# Mutating a nanobody against a DUF1320 domain-containing protein

The starting design is a nanobody (VHH) that the model cannot place reliably on its target, a DUF1320 domain-containing protein from the Bacteroidota/Chlorobiota group. All structures and effects described here are computed predictions that no experiment has verified.

Target sequence: MYTNLNEILLEFSPEELARITGDPSGVTIDQNRVQYAIDNAKDVIDSFLRSRYPTPFDVVPSLVNFIARELAIANLYEYYNHNGFLPPTIAKRKSYAMYLLRQIQEGNLQLDNIGNFVRPTVVVNKMPENRLFNDDLLDSFVEL

Starting design: EVQLVESGGGLVQAGGSLRLSCVASGINIYGGRMAWYRQPPGNERDWVATIEGKLTFYADSVKGRFTVSRDNAKNTLYLQMNSLEPEDTATYYCWDHRVRIWGQGTLVTVSS

Co-folded model of the target and the binder:
Amino acid sequence: MYTNLNEILLEFSPEELARITGDPSGVTIDQNRVQYAIDNAKDVIDSFLRSRYPTPFDVVPSLVNFIARELAIANLYEYYNHNGFLPPTIAKRKSYAMYLLRQIQEGNLQLDNIGNFVRPTVVVNKMPENRLFNDDLLDSFVEL
Amino acid sequence: EVQLVESGGGLVQAGGSLRLSCVASGINIYGGRMAWYRQPPGNERDWVATIEGKLTFYADSVKGRFTVSRDNAKNTLYLQMNSLEPEDTATYYCWDHRVRIWGQGTLVTVSS
Repeated sequence: MYTNLNEILLEFSPEELARITGDPSGVTIDQNRVQYAIDNAKDVIDSFLRSRYPTPFDVVPSLVNFIARELAIANLYEYYNHNGFLPPTIAKRKSYAMYLLRQIQEGNLQLDNIGNFVRPTVVVNKMPENRLFNDDLLDSFVEL
Repeated sequence: EVQLVESGGGLVQAGGSLRLSCVASGINIYGGRMAWYRQPPGNERDWVATIEGKLTFYADSVKGRFTVSRDNAKNTLYLQMNSLEPEDTATYYCWDHRVRIWGQGTLVTVSS
């Protein structure tokens, strides 16, 4: 698996997770619905990356784990929240995750052995040694 | 600097009880979201319990046997573990959402 419930609970309150997966009282998490959102995030990642990498990954790169977690969280809202509403903060995080995934697919960003991607502070058009990510990138992405 | 220090682990026979403590320094634990995770030998960390404000949440595998609580005066998070099973053998970690740090862990070994 590219992510799991344990990692999602580091980011997502158990009360909110219970509510979004079908318990309005916020007590019981529907773990099958969480797993479905995780599985679909994995399928999306594999679909994007299979032309460049042997998917599914046996050893999950850190960047793939990050993307999977962000997409799984977005899936939880899109699948189970009222009217599929996606909070603006989560929408920005999803957009960044999809941007990274597209960059990997297109060969503009390579998964390395350590799997880490250093957050960029500046968007650069040339192929520099530094890398790009963060909330500032998302804002620049909108502005650009 | 913020630190979380777990203690109270040890060897216990199945059916026994232990209480784990997580003493926080450098941060006030009042009201914040804190959790217990455990890492069985050779496995990944599993969520055990979360406390946020007055609300508590438990993994299905420990519900009814474990109780998470905190003592604001002692700045300490607790995990009361009753009816321990060999499957509960793990290193137990305290985690704080606000500062996103782990303690060093405390080993619990449950023997038959």

Residues are numbered sequentially along each chain, without an antibody numbering scheme. All mutations are in the binder, and each variant is made from and compared with the baseline, the best design so far.

## 1. Positions 57 and 100

Should phenylalanine 57 to leucine and arginine 100 to glutamine be adopted, the target is predicted to be held more weakly. CDR2 loses an aromatic ring and CDR3 a positive charge. Neither design has a reliable pose, so contacts cannot explain the decline.

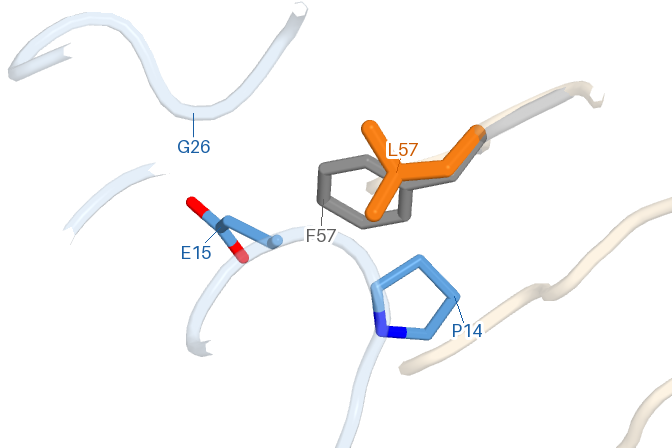
Phenylalanine 57 to leucine near target Pro14, Glu15 and Gly26, with the old binder overlaid on the new pose (old side chain gray, new orange, target blue). These views use one predicted model apiece and draw its polar contacts as dashes; some don't hold up in repeat predictions, and the text doesn't count them.

## 2. Positions 55 and 57

Put simply, leucine 55 to arginine with phenylalanine 57 to tyrosine makes the binder stick less tightly in the model. CDR2 gains a charge and a hydroxyl group, but its placement remains uncertain. The starting design stays as the baseline.

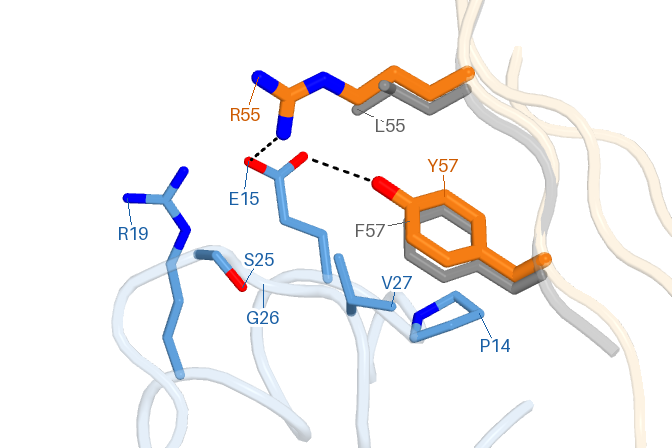
Leucine 55 to arginine and phenylalanine 57 to tyrosine, with target Pro14, Glu15, Arg19 and Ser25 to Val27.

## 3. Positions 33 and 52

Predicted affinity following arginine 33 to isoleucine and glutamate 52 to threonine decreases relative to the baseline. Charged residues in CDR1 and CDR2 give way to shorter, branched ones, and no dependable interface emerges.

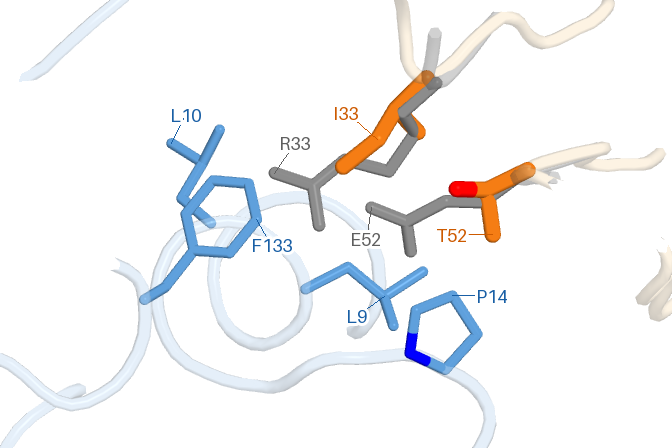
Arginine 33 to isoleucine and glutamate 52 to threonine, old binder overlaid on the new pose, with target Leu9, Leu10, Pro14 and Phe133.

## 4. Positions 52, 57 and 95

With glutamate 52 to asparagine, phenylalanine 57 to valine and tryptophan 95 to methionine, a weaker hold is expected. CDR2 and CDR3 both lose aromatic surface, but without a settled pose the cause is unknown.

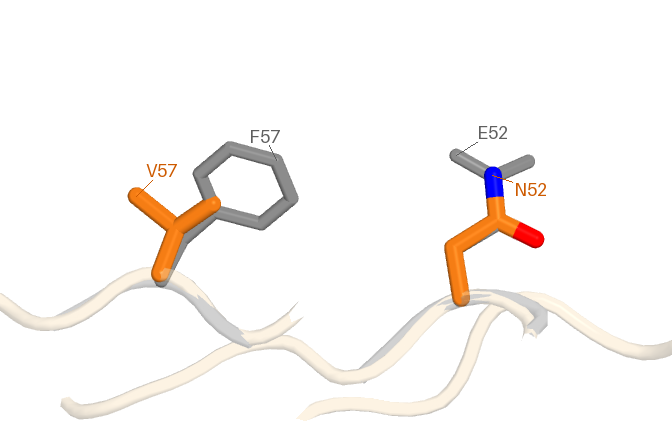
Glutamate 52 to asparagine and phenylalanine 57 to valine, old binder overlaid on the new pose, with no target residue close enough to draw.

## 5. Positions 57, 95 and 97

Phenylalanine 57 to methionine, tryptophan 95 to phenylalanine and histidine 97 to aspartate together make the binder stick less tightly, by prediction. CDR2 takes a flexible side chain, while CDR3 gets a smaller ring and a negative charge. Again there are no trustworthy contacts to interpret.

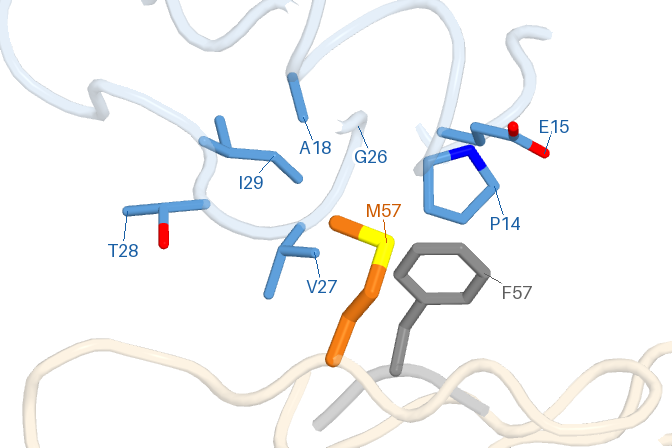
Phenylalanine 57 to methionine, with target Pro14, Glu15, Ala18 and Gly26 to Ile29.

## 6. Positions 52, 57 and 100

Following glutamate 52 to isoleucine, phenylalanine 57 to glycine and arginine 100 to lysine, computed affinity falls. Lysine preserves the CDR3 charge, while CDR2 loses an acid and a ring. The binder still finds no definite site, and the baseline stands.

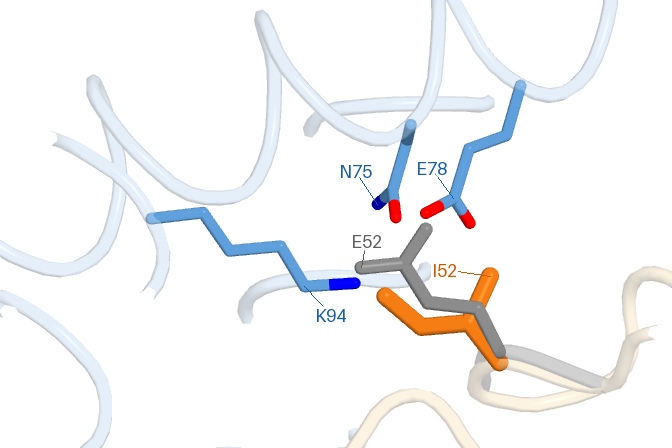
Glutamate 52 to isoleucine, old binder overlaid on the new pose, with target Asn75, Glu78 and Lys94.

## 7. Positions 33 and 55

Should arginine 33 to tryptophan and leucine 55 to arginine be adopted, the target is predicted to be held more tightly. A defined pose now appears, and this variant becomes the baseline.

In CDR1, Trp33 lies against target Leu10, Glu11, Phe12 and Ser13. Its broad indole ring is well suited to covering such a stretch. In CDR2, Arg55 forms a salt bridge with target Glu15 and a hydrogen bond to the backbone of Ser25, although it also approaches the like charge of Arg19.

Arg55 produced no such pose alongside Tyr57 in variant 2. This suggests that Trp33 matters, but neither mutation is tested alone.

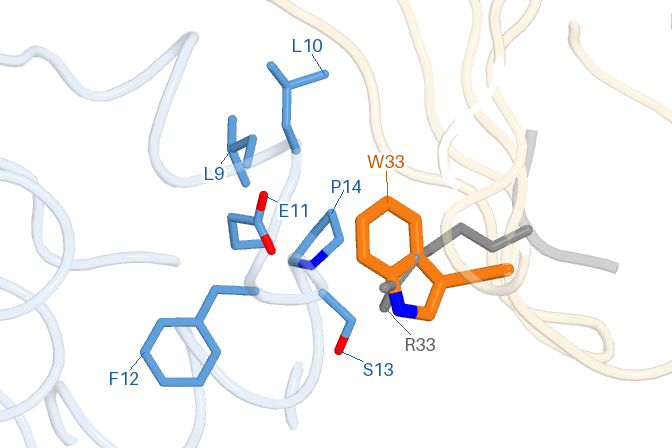
Arginine 33 to tryptophan, with target Leu9 to Pro14.

## 8. Positions 30, 54 and 57

Put simply, tyrosine 30 to glutamate, lysine 54 to aspartate and phenylalanine 57 to serine leave the modelled binder sticking about as before. Positions 30 (CDR1) and 54 (CDR2) make no lasting target contact in either form. Phe57 rests against target Pro14 and Glu15, whereas the smaller Ser57 reaches only Pro14. The ring therefore seems dispensable here, unless the other mutations offset its loss. The baseline is unchanged.

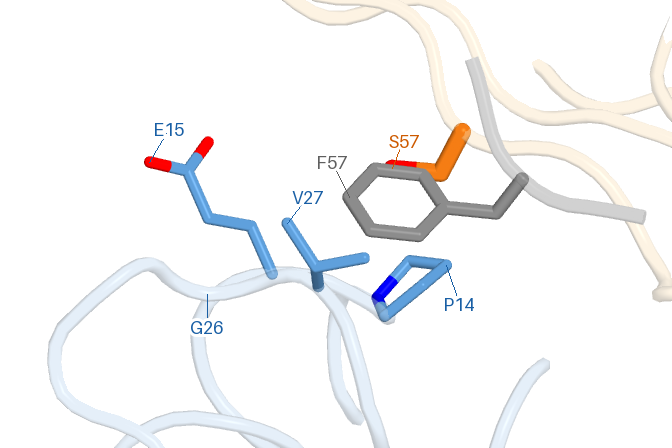
Phenylalanine 57 to serine, with target Pro14, Glu15, Gly26 and Val27.

## 9. Positions 33 and 50

Predicted affinity following tryptophan 33 to leucine and threonine 50 to methionine drops sharply, and the pose is lost. In the baseline, Trp33 covers target Leu10 to Ser13, and Thr50 in CDR2 sits against target Pro14. Leucine may be too small to replace the indole, and methionine may fit poorly beside the proline. Either could be responsible, and neither is kept.

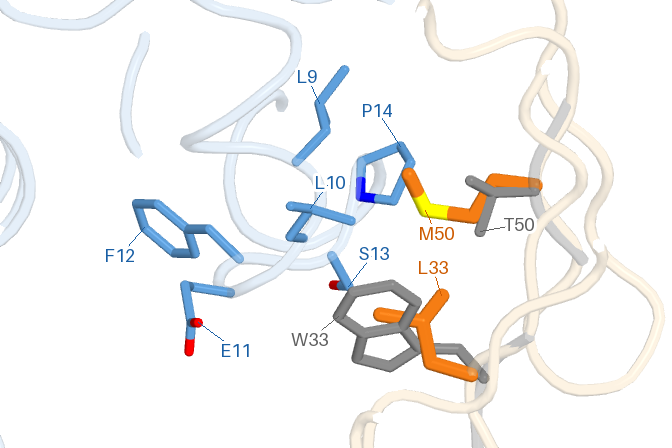
Tryptophan 33 to leucine and threonine 50 to methionine, overlaid on the baseline's pose, with target Leu9 to Pro14.

## 10. Positions 55 and 100

Should arginine 55 to histidine and arginine 100 to methionine be adopted, a far weaker hold is predicted. In the baseline, Arg55 pairs with target Glu15 and Arg100 with target Glu11. Histidine is shorter and mostly neutral, and methionine is uncharged. Losing these salt bridges plausibly explains why the pose dissolves, though their separate contributions are unknown. Both arginines stay.

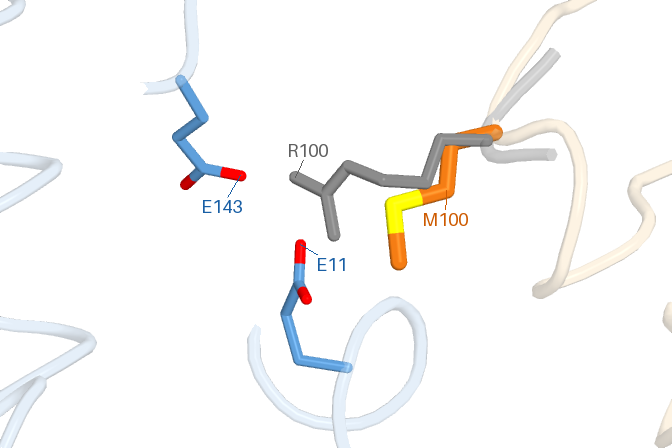
Arginine 100 to methionine, overlaid on the baseline's pose, with target Glu11 and Glu143.

## 11. Positions 28, 32 and 57

Asparagine 28 to serine, glycine 32 to alanine and phenylalanine 57 to serine make the binder stick more tightly in the model. All three are carried forward.

The contacts do not explain the gain. Neither CDR1 position touches the target consistently before or after. Ser57 keeps target Pro14 but gives up Glu15, and binder Trp33 loses target Leu10. Alanine might restrict the loop more than glycine does and so help to shape it, but this is conjecture.

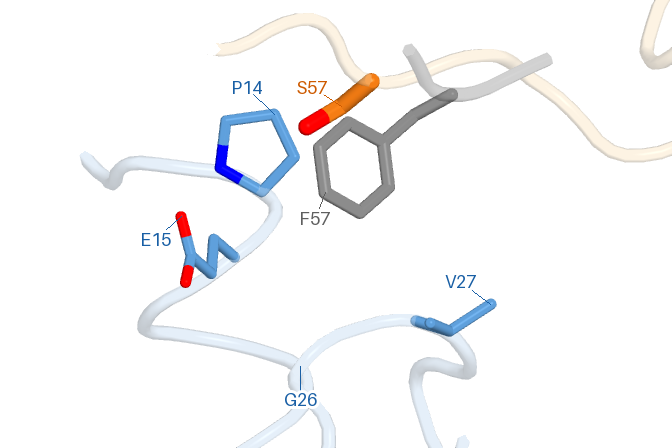
Phenylalanine 57 to serine, with target Pro14, Glu15, Gly26 and Val27.

## 12. Positions 54 and 99

Following lysine 54 to aspartate and valine 99 to histidine, predicted affinity increases greatly, giving a new baseline. Neither position 54 in CDR2 nor position 99 in CDR3 has a persistent target contact, before or after. An indirect effect on loop shape or charge balance is possible. Asp54 also appeared in variant 8 with no net gain, but among different mutations, so His99 cannot be given sole credit.

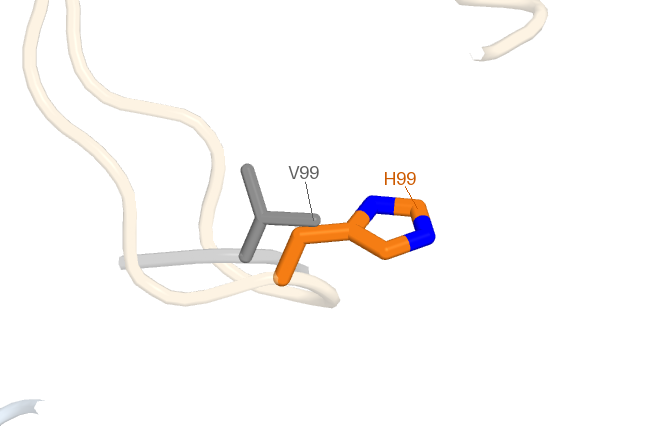
Valine 99 to histidine, with no target residue close enough to draw.

## 13. Positions 50 and 97

With threonine 50 to serine and histidine 97 to aspartate, the target is expected to be held far more weakly. The binder can no longer be placed reliably, and the baseline is retained. Serine lacks the methyl group of Thr50, which may help it fit against target Pro14. His97 in CDR3 only grazes target Leu10 and Glu11, but an aspartate there could repel the glutamate or disturb the loop.

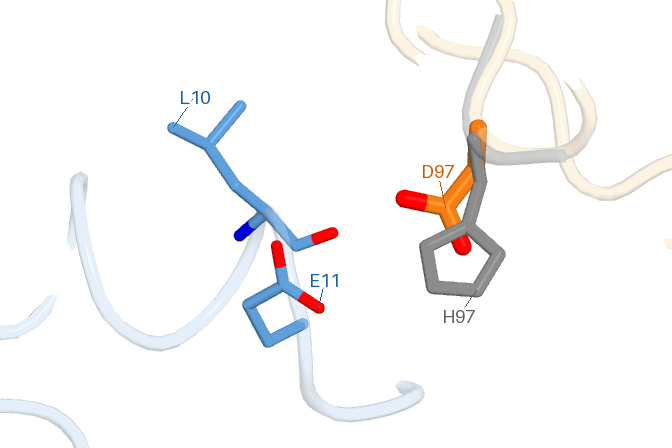
Histidine 97 to aspartate, overlaid on the baseline's pose, with target Leu10 and Glu11.

## 14. Positions 52 and 55

Put simply, glutamate 52 to isoleucine with arginine 55 to lysine leaves predicted binding about as tight as before. Glu52's hydrogen bond to target Ser13 is exchanged for packing by Ile52 against the same residue. Like arginine, Lys55 lies along target Glu15 and forms a salt bridge with it, which suggests that either long, positive side chain can serve. Binder Glu44 also gains a hydrogen bond to target Asn4. The baseline stays.

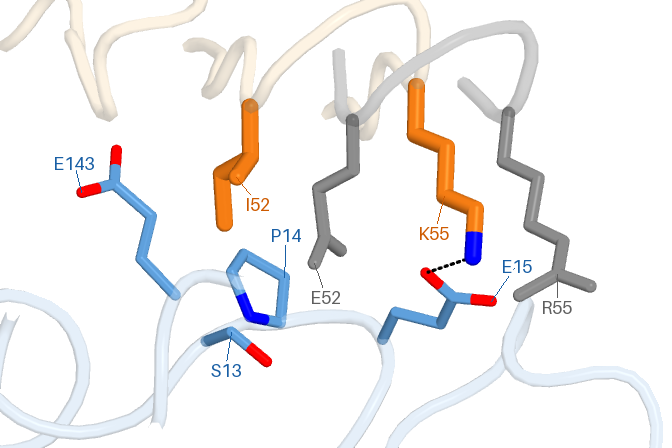
Glutamate 52 to isoleucine and arginine 55 to lysine, with target Ser13, Pro14, Glu15 and Glu143.

## 15. Positions 33 and 97

Computed affinity following tryptophan 33 to tyrosine and histidine 97 to glutamine decreases steeply, and the pose again becomes uncertain. Tyrosine may cover target Glu11 to Ser13 less fully than Trp33, consistent with the result for leucine. Glutamine removes the ring that brushes target Leu10 and Glu11, so more than charge may matter at position 97. The two effects cannot be separated, and neither mutation is kept.

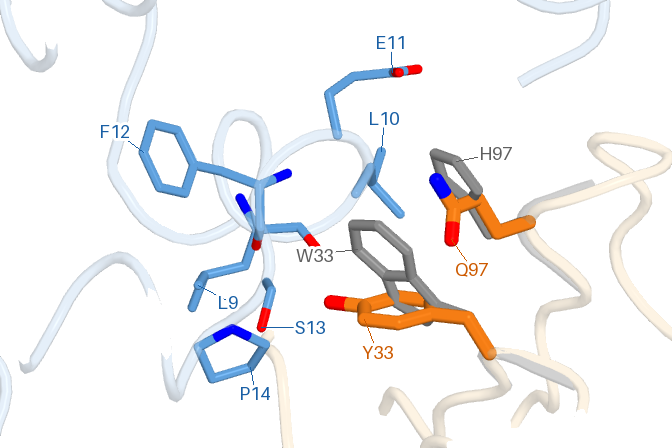
Tryptophan 33 to tyrosine and histidine 97 to glutamine, overlaid on the baseline's pose, with target Leu9 to Pro14.

## The resulting design

The best design is variant 12, which carries Ser28, Ala32, Trp33, Asp54, Arg55, Ser57 and His99. It is predicted to bind far more tightly than the start, with moderate confidence in its interface.

Final design: EVQLVESGGGLVQAGGSLRLSCVASGISIYGAWMAWYRQPPGNERDWVATIEGDRTSYADSVKGRFTVSRDNAKNTLYLQMNSLEPEDTATYYCWDHRHRIWGQGTLVTVSS

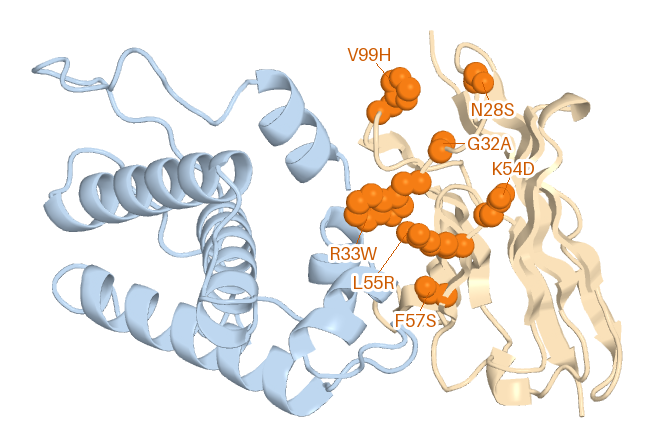
The whole final complex, with the target pale blue, the binder pale orange and side chains that differ from the start as orange spheres.

## What the predictions favor

The modelled site centers on the target's largely helical stretch from Asn6 to Glu15. The predictions favor a broad aromatic at binder position 33, where only tryptophan accompanies a defined pose. They also favor long, positive side chains facing the target's glutamates: arginine or lysine at 55 for Glu15, and arginine at 100 for Glu11.

Binder Tyr37, Trp95 and Trp102 surround target Leu10, while Trp47, Thr50 and Ser57 meet target Pro14. The framework adds hydrogen bonds, from Tyr37, Asp46 and Trp47 to target Asn6 and from Lys63 to the backbone of target Val27. Position 57 needs no ring, and position 52 appears to accept either hydrogen bonding or packing with target Ser13. The substitutions at 28, 32, 54 and 99 are worth retaining, although contacts do not explain them.

The predictions argue against shrinking Trp33, removing the positive charges at 55 and 100, or replacing Thr50 or His97. Each of these warnings rests on mutations made in combination, so the cost of any single change remains uncertain.